Side-chain choices in a minibinder for Giardia Sm D3

A phenylalanine on a β-strand marks the binding site on the target, the small nuclear ribonucleoprotein Sm D3 from Giardia intestinalis. The backbone on either side of it offers hydrogen bonds to a partner strand, and nearby helices present a largely nonpolar surface.

The target sequence is: MTITAPIQLLFEAIDMCVSVETRTGSIYEGKLVSVEPTLSVTISNCTITHPTGQKETAQTVMLRGSEVRFVSVPNALVDSPVLKQGNRKI

The starting design, a minibinder of 72 residues, is: QNAFIYPFEGKLYILPLYGGKNDKDLLAVFLSMIKEMSKKDRKLLKKFFKRNKKYYREFRKILEKAFKEVEQ

Computed backbone of the complex, before any changes:
């Protein structure tokens, strides 16, 4: 099984604060709890900002990878070696 | 590769590339991304790509085309 660099980077972001924009334009911010190779993610203590500017919260949100427009992770990961190592087979 | 990774505005973005995107589709994505960046941000982006050449190898030609189109 091969773990791609984007998935490896997301594994490094577990327990960090991340931001996820969905295809509807809503932004989900919170602690990254889990990641699947399909880019499905689970976020805890989540603040949701809708395109209207309306905000809501949820204890746990699971987002299917197909709904994800992009994920932003902290700049601390900009120097991560996963981009130099490439995909990893396990 | 099913995602494109780039630094912007103090964050690192992971952009999924759903399905088999062809070169035309990738060029459009890269043009849209680069056009939103200042000259300083584009310089930092090029520096980031150079530091991580292995990851960006498959995107290099299309990225170069995108920069050429924006910067001409």
């Amino acid at each position: 099984m091969t773990i791609t660099a984007p998935i490896q980077l997301l594994f490094e972001a577990i327990d960090m604060c991340v931001s996820v924009e969905t295809r509807t334009g809503s932004i989900y911010e919170g602690k990254l709890v889990s990641v699947e190779p399909t880019l499905s993610v689970t976020i805890s203590n989540c603040t949701i900002t809708h395109p209207t500017g309306q905000k809501e919260t949820a204890q746990t949100v699971m987002l299917r990878g197909s709904e994800v427009r992009f994920v932003s992770v902290p700049n601390a990961l900009v120097d991560s070696p996963v981009l130099k190592q490439g995909n990893r087979k396990i | 590769q099913n995602a494109f990774i780039y630094p912007f505005e103090g964050k690192l973005y992971i952009l999924p590339l759903y399905g088999g995107k062809n070169d035309k589709d990738l060029l459009a994505v890269f043009l849209s991304m680069i056009k939103e960046m200042s000259k300083k941000d584009r310089k930092l982006l090029k520096k980031f790509f150079k530091r991580n050449k292995k990851y960006y190898r498959e995107f290099r030609k299309i990225l170069e085309k995108a920069f050429k189109e924006v910067e001409q």

All structures and outcomes here are computed, so every change in binding is a prediction rather than a measurement. In the starting model, the binder's second strand pairs with the target, with binder L12 and I14 forming backbone hydrogen bonds to target V73 and V71. Each variant is made from and compared with the reference, the best design so far. Its mutations are carried forward only if it outperforms that reference.

The first variant changes Y to R at position 13, on the second strand, where the tyrosine lies against target F70 and S72. It outperforms the starting design in silico and becomes the reference. The arginine keeps only the F70 contact, and binder I5 loses touch with target L83. Arginine's long aliphatic stem may cover the ring adequately while its charged tip stays solvated, though the contacts alone do not explain the gain.

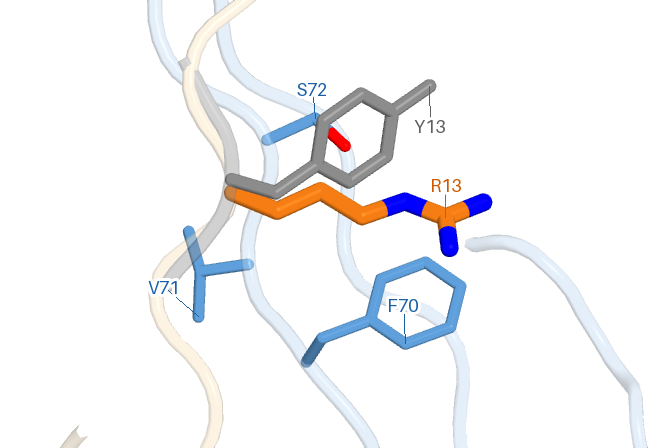
Y to R at position 13 beside target F70, V71 and S72, with the old side chain gray, the new one orange and target residues blue. Dashes in these pictures mark polar contacts in a single prediction; only those that persist from model to model count as bonds in the text.

On the first strand, binder A3 touches target P6. Changing A to W at position 3 gives a variant that underperforms in silico. The tryptophan reaches target L39 as well as P6, but binder R51 and N52 lose their hydrogen bonds to target K84, and binder Y55 leaves target L83. The large ring may shift the binder at the expense of distant contacts.

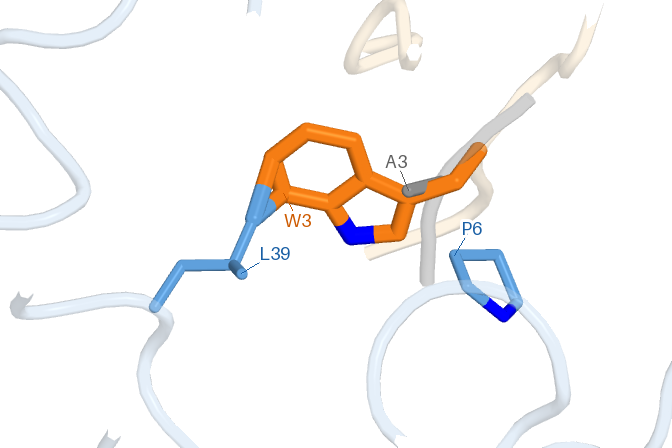
A to W at position 3, with target P6 and L39.

The same alanine, resting on target P6, is next changed from A to L at position 3. This variant also underperforms the reference. Leucine touches target P6, I7 and L39, while binder Q1 loses target T38 and L39 and binder P16 loses target V68. Both larger residues gain contacts locally and lose others elsewhere, suggesting that a small side chain fits best.

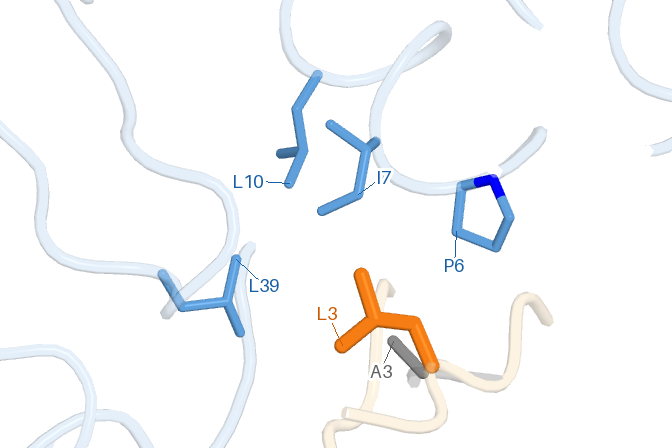
A to L at position 3, with target P6, I7, L10 and L39.

In the second helix, the mutation F to M at position 48 replaces a ring that leans on target V78. The variant outperforms the reference in silico, and M48 is carried forward. Methionine touches the same valine, so any advantage may lie in how a flexible chain settles against it.

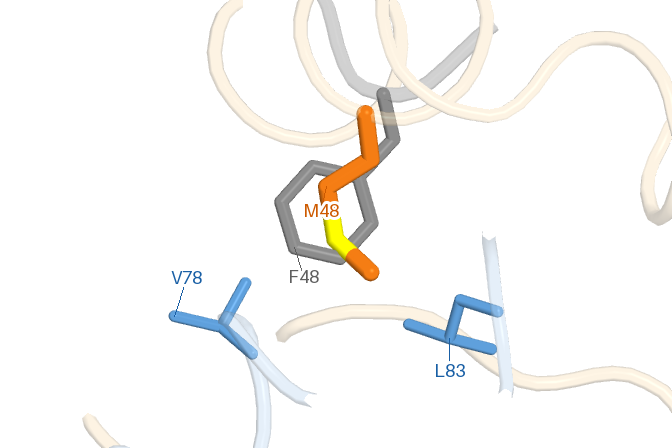
F to M at position 48, with target V78 and L83.

One variant combines I to M at position 14, P to A at position 16 and Y to M at position 55. In the reference, the isoleucine touches target L10, the proline target L39 and V68, and the tyrosine target A5 and P6. The combination underperforms in silico. M14 adds packing against target P6 and V71, M55 adds target L83, and A16 trades the proline's contacts for packing and a backbone hydrogen bond with target R69. Added contacts need not mean a better fit, and no single mutation can be blamed.

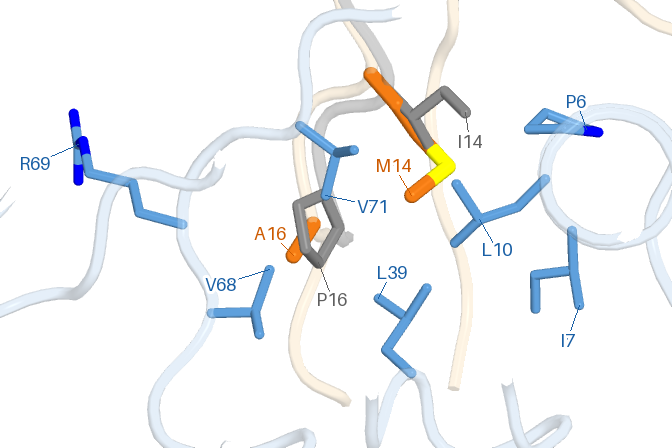
I to M at position 14 and P to A at position 16, with target P6, L10, L39, V68, R69 and V71.

Binder K11 only grazes the target stretch from S72 to N75. With K to A at position 11, the design underperforms the reference. Alanine also makes little contact, and binder Y18 shifts a hydrogen bond from the backbone of target V68 to that of T38. Lysine's length or charge may matter more than its light contacts suggest.

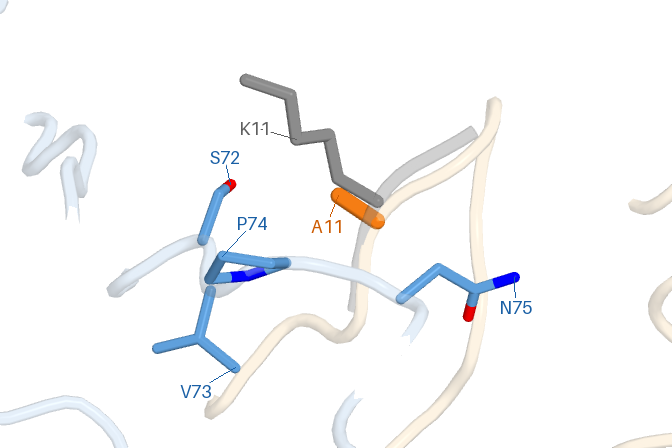
K to A at position 11, with target S72, V73, P74 and N75.

Three loop mutations come together: Q to K at position 1, Y to M at position 18 and N to W at position 52. Beforehand, Q1 contacts target P37, T38 and L39, Y18 touches target R23 and S66 and hydrogen bonds to the backbone of G65 and V68, and N52 touches target L83. The variant underperforms by a wide margin in silico. K1 merely brushes target T4 and M18 has no lasting contact, while W52 spreads over target V78, L83 and K84. Either the lost contacts or the added bulk could be responsible.

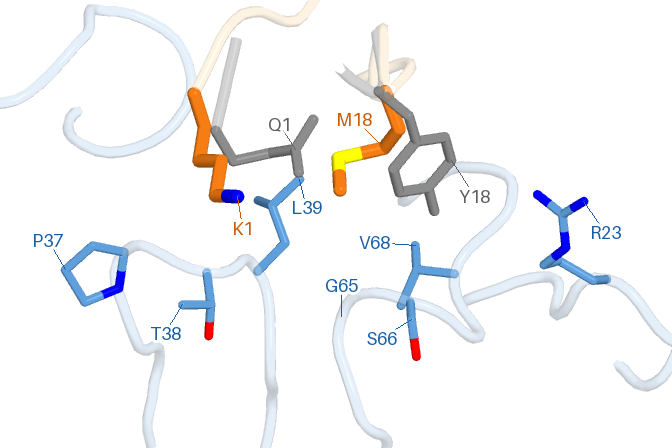
Y to M at position 18 and Q to K at position 1, with target R23, P37, T38, L39, G65, S66 and V68.

The mutation K to G at position 11 removes the side chain that skims target S72 through N75. The result underperforms in silico. Glycine stays loosely near target V73, P74 and N75. Like alanine, it lacks length and charge, and its flexibility may also loosen the strand.

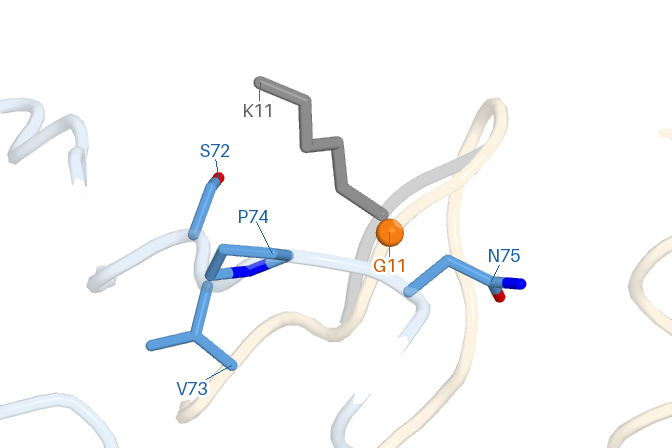
K to G at position 11, with target S72, V73, P74 and N75.

Binder I14 rests on target L10 while its backbone pairs with target V71. A variant with I to W at position 14 underperforms severely, and the model cannot place it reliably on the target. Tryptophan is probably too large to fit here while the strands stay paired.

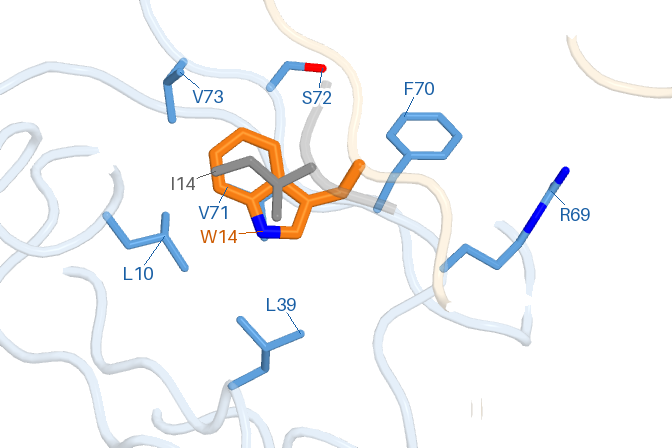
I to W at position 14, laid onto the reference pose, with target L10, L39, F70, V71 and V73.

The next mutation is R to M at position 51, a second-helix residue whose backbone hydrogen bonds to target K84. The variant performs about as well as the reference and is not kept. The bond survives, as is reasonable for an interaction that does not use the binder's side chain.

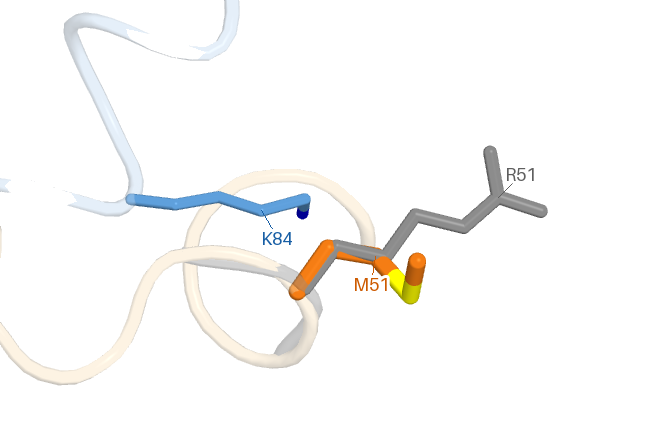
R to M at position 51, with target K84.

Changing K to R at position 11 again alters the light contact with target S72 through N75. In silico the two designs are roughly level, so lysine stays. Arginine packs more closely against target S72 and V73 without a clear benefit. Set beside alanine and glycine, it suggests that a long, positively charged side chain suits this position.

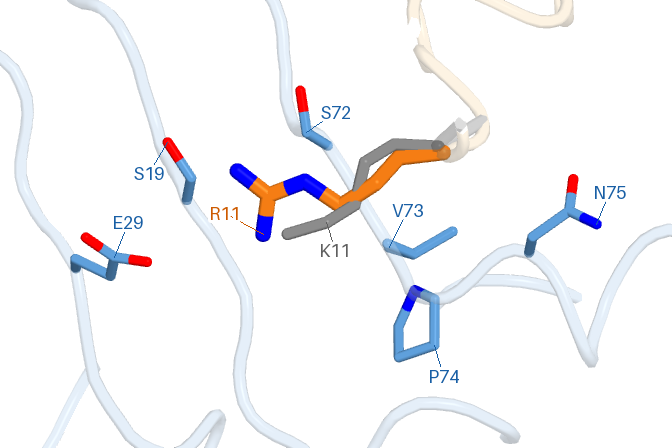
K to R at position 11, with target S19, E29, S72, V73, P74 and N75.

Binder P16 sits against target L39 and V68. The variant carrying P to W at position 16 underperforms the reference. Tryptophan keeps target L39, loses V68 and gains a backbone hydrogen bond to R69, as alanine did. Proline lacks the amide hydrogen that other residues can donate, but its compact, rigid ring may be worth more here than an extra bond.

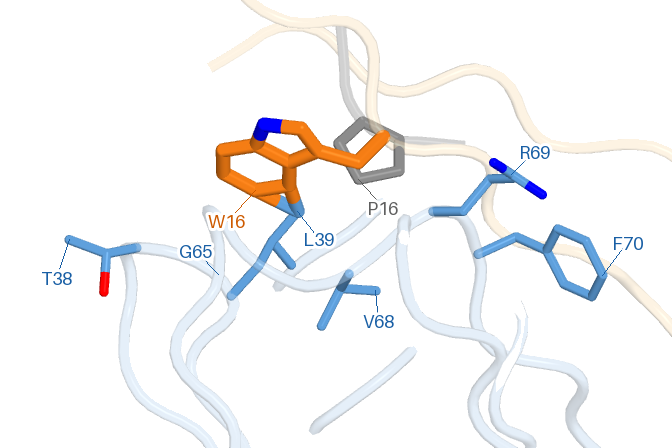
P to W at position 16, with target L39, V68, R69 and F70.

Another variant joins K to G at position 11, L to A at position 15 and K to D at position 54. K11 lies lightly along target S72 through N75, L15 grazes target R69 and F70, and K54 touches target Q85 and hydrogen bonds to its backbone. This set underperforms heavily in silico. G11 and A15 make only faint contact, and D54 lets go of the target. Glycine alone costs less, so the other mutations probably add to the loss, in unknown shares.

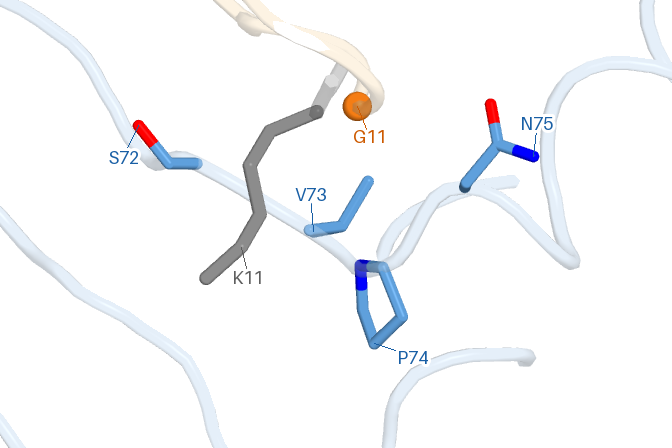
K to G at position 11, with target S72 through N75.

Next come Y to S at position 18, G to V at position 20 and F to M at position 49. Of the old residues, only Y18 steadily engages the target, at R23, G65, S66 and V68. The variant outperforms the reference in silico, and all three mutations are carried forward. S18 just brushes target R23, and neither V20 nor M49 holds a contact. The contacts do not explain the gain, but the tyrosine's hydrogen bonds appear dispensable in this combination.

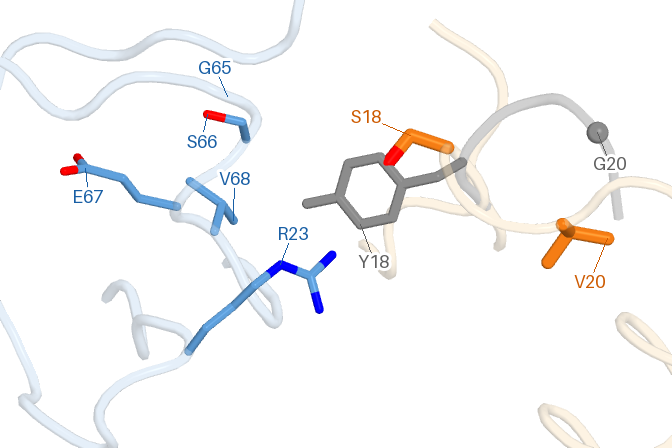
Y to S at position 18 and G to V at position 20, with target R23 and G65 through V68.

In this reference, binder Q1 touches target T4 and forms a backbone hydrogen bond to it. Changing Q to E at position 1 leaves performance essentially unchanged, and glutamine stays. The glutamate pairs its backbone with target P37 and touches T38 and L39, as glutamine did earlier. The terminus seems able to adopt either arrangement.

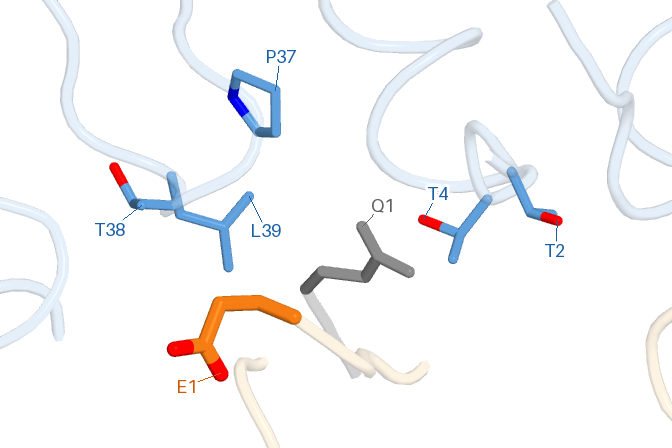
Q to E at position 1, with target T4, P37, T38 and L39.

On the strands, I to L at position 5 is combined with K to I at position 11 and R to Y at position 13. I5 touches target P6, L9 and L83, K11 skims target S72 through N75, and R13 lies on target F70. In silico, the variant greatly underperforms. L5 loses target P6, I11 meets target S72, and Y13 covers target F70 and S72. The result agrees with earlier preferences at positions 11 and 13, and removing two positive charges may contribute, but the effects are not separated.

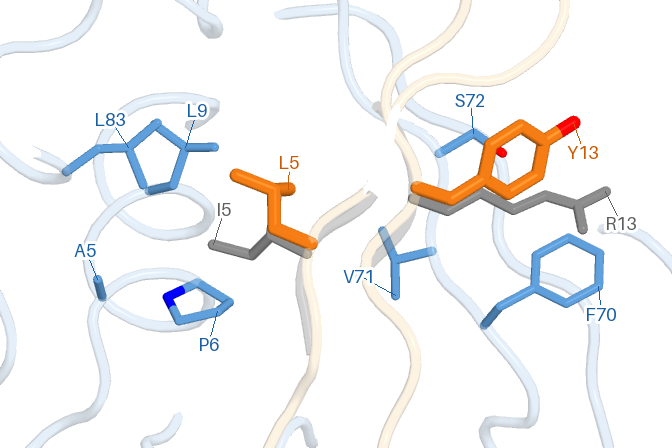
I to L at position 5 and R to Y at position 13, with target P6, L9, F70, S72 and L83.

The mutation V to S at position 20 alters a loop residue with no persistent target contact. The variant roughly matches the reference, which keeps its valine. Serine finds no partner either, suggesting that polarity matters little here.

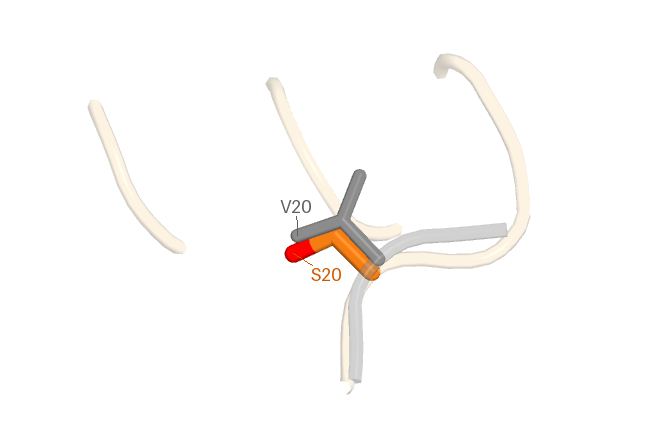
V to S at position 20, with no target residue close enough to draw.

With I to R at position 14, a charged residue replaces the one that touches target L10 and pairs with target V71. The design underperforms drastically in silico, and no dependable bound arrangement emerges. Burying a long, charged side chain among nonpolar groups is probably costly, and arginine, like tryptophan, may simply need too much room.

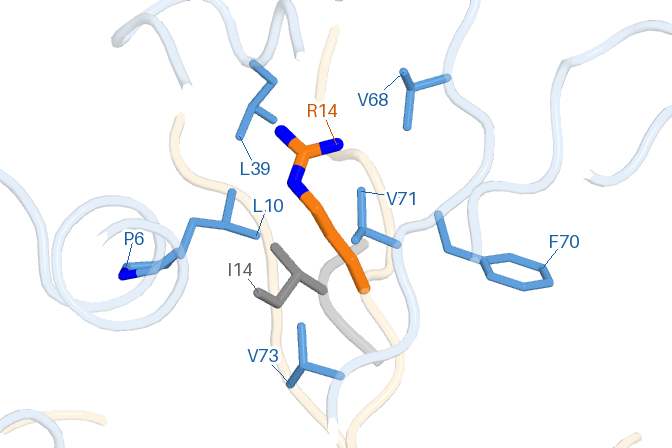
I to R at position 14, laid onto the reference pose, with target P6, L10, L39, V71 and V73.

In the third helix, Y to V at position 55 replaces a ring that contacts target A5, P6 and L83. This variant outperforms the reference in silico and takes its place. Valine keeps target A5 and L83 and gives up P6. A compact nonpolar group may sit more comfortably between these target helices.

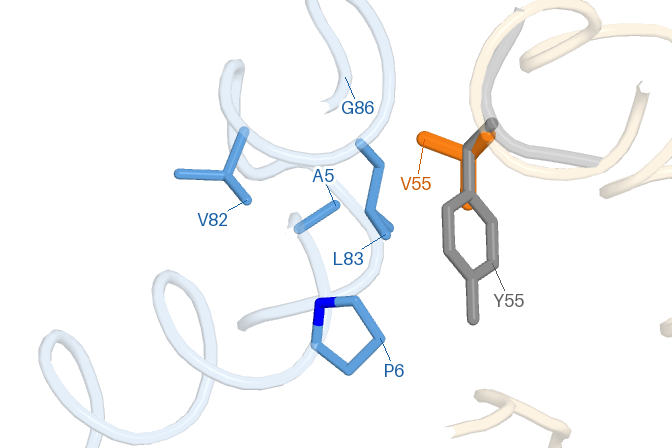
Y to V at position 55, with target A5, P6, V82, L83 and G86.

The best design overall carries R13, S18, V20, M48, M49 and V55. It far outperforms the start in silico, and its interface is predicted with confidence.

Its sequence is: QNAFIYPFEGKLRILPLSGVKNDKDLLAVFLSMIKEMSKKDRKLLKKMMKRNKKVYREFRKILEKAFKEVEQ

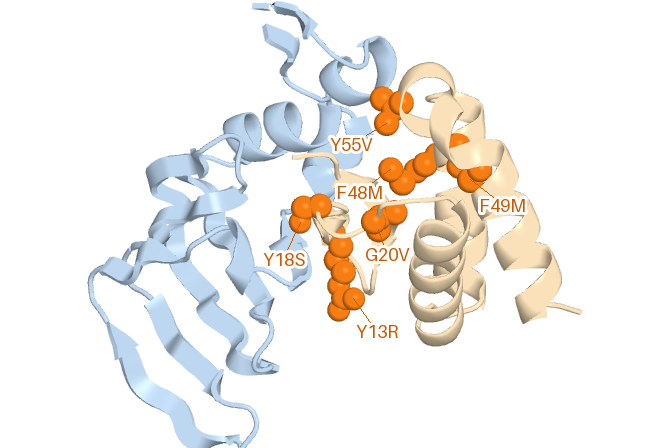
The whole final complex, with the target pale blue, the binder pale orange and side chains that differ from the start as orange spheres.

For this target, the predictions favor a binder strand that pairs with target V71 and V73 and carries aliphatic side chains: L12 against target L77 and V78, and I14 against target L10. Along that strand they favor lysine or arginine at position 11, arginine at 13 over target F70, and proline at 16 beside target L39. A small A3 and a nonpolar I5 cover target P6, with I5 also reaching target L9. Methionine at binder position 48 suits target V78, and valine at 55 suits target A5 and L83, with binder N52 alongside. Positions 1, 20 and 51 tolerate the single substitutions tried. The predictions argue against bulk at positions 3 and 16, a short side chain at 11 and, most strongly among single mutations, a large aromatic or positively charged residue at 14.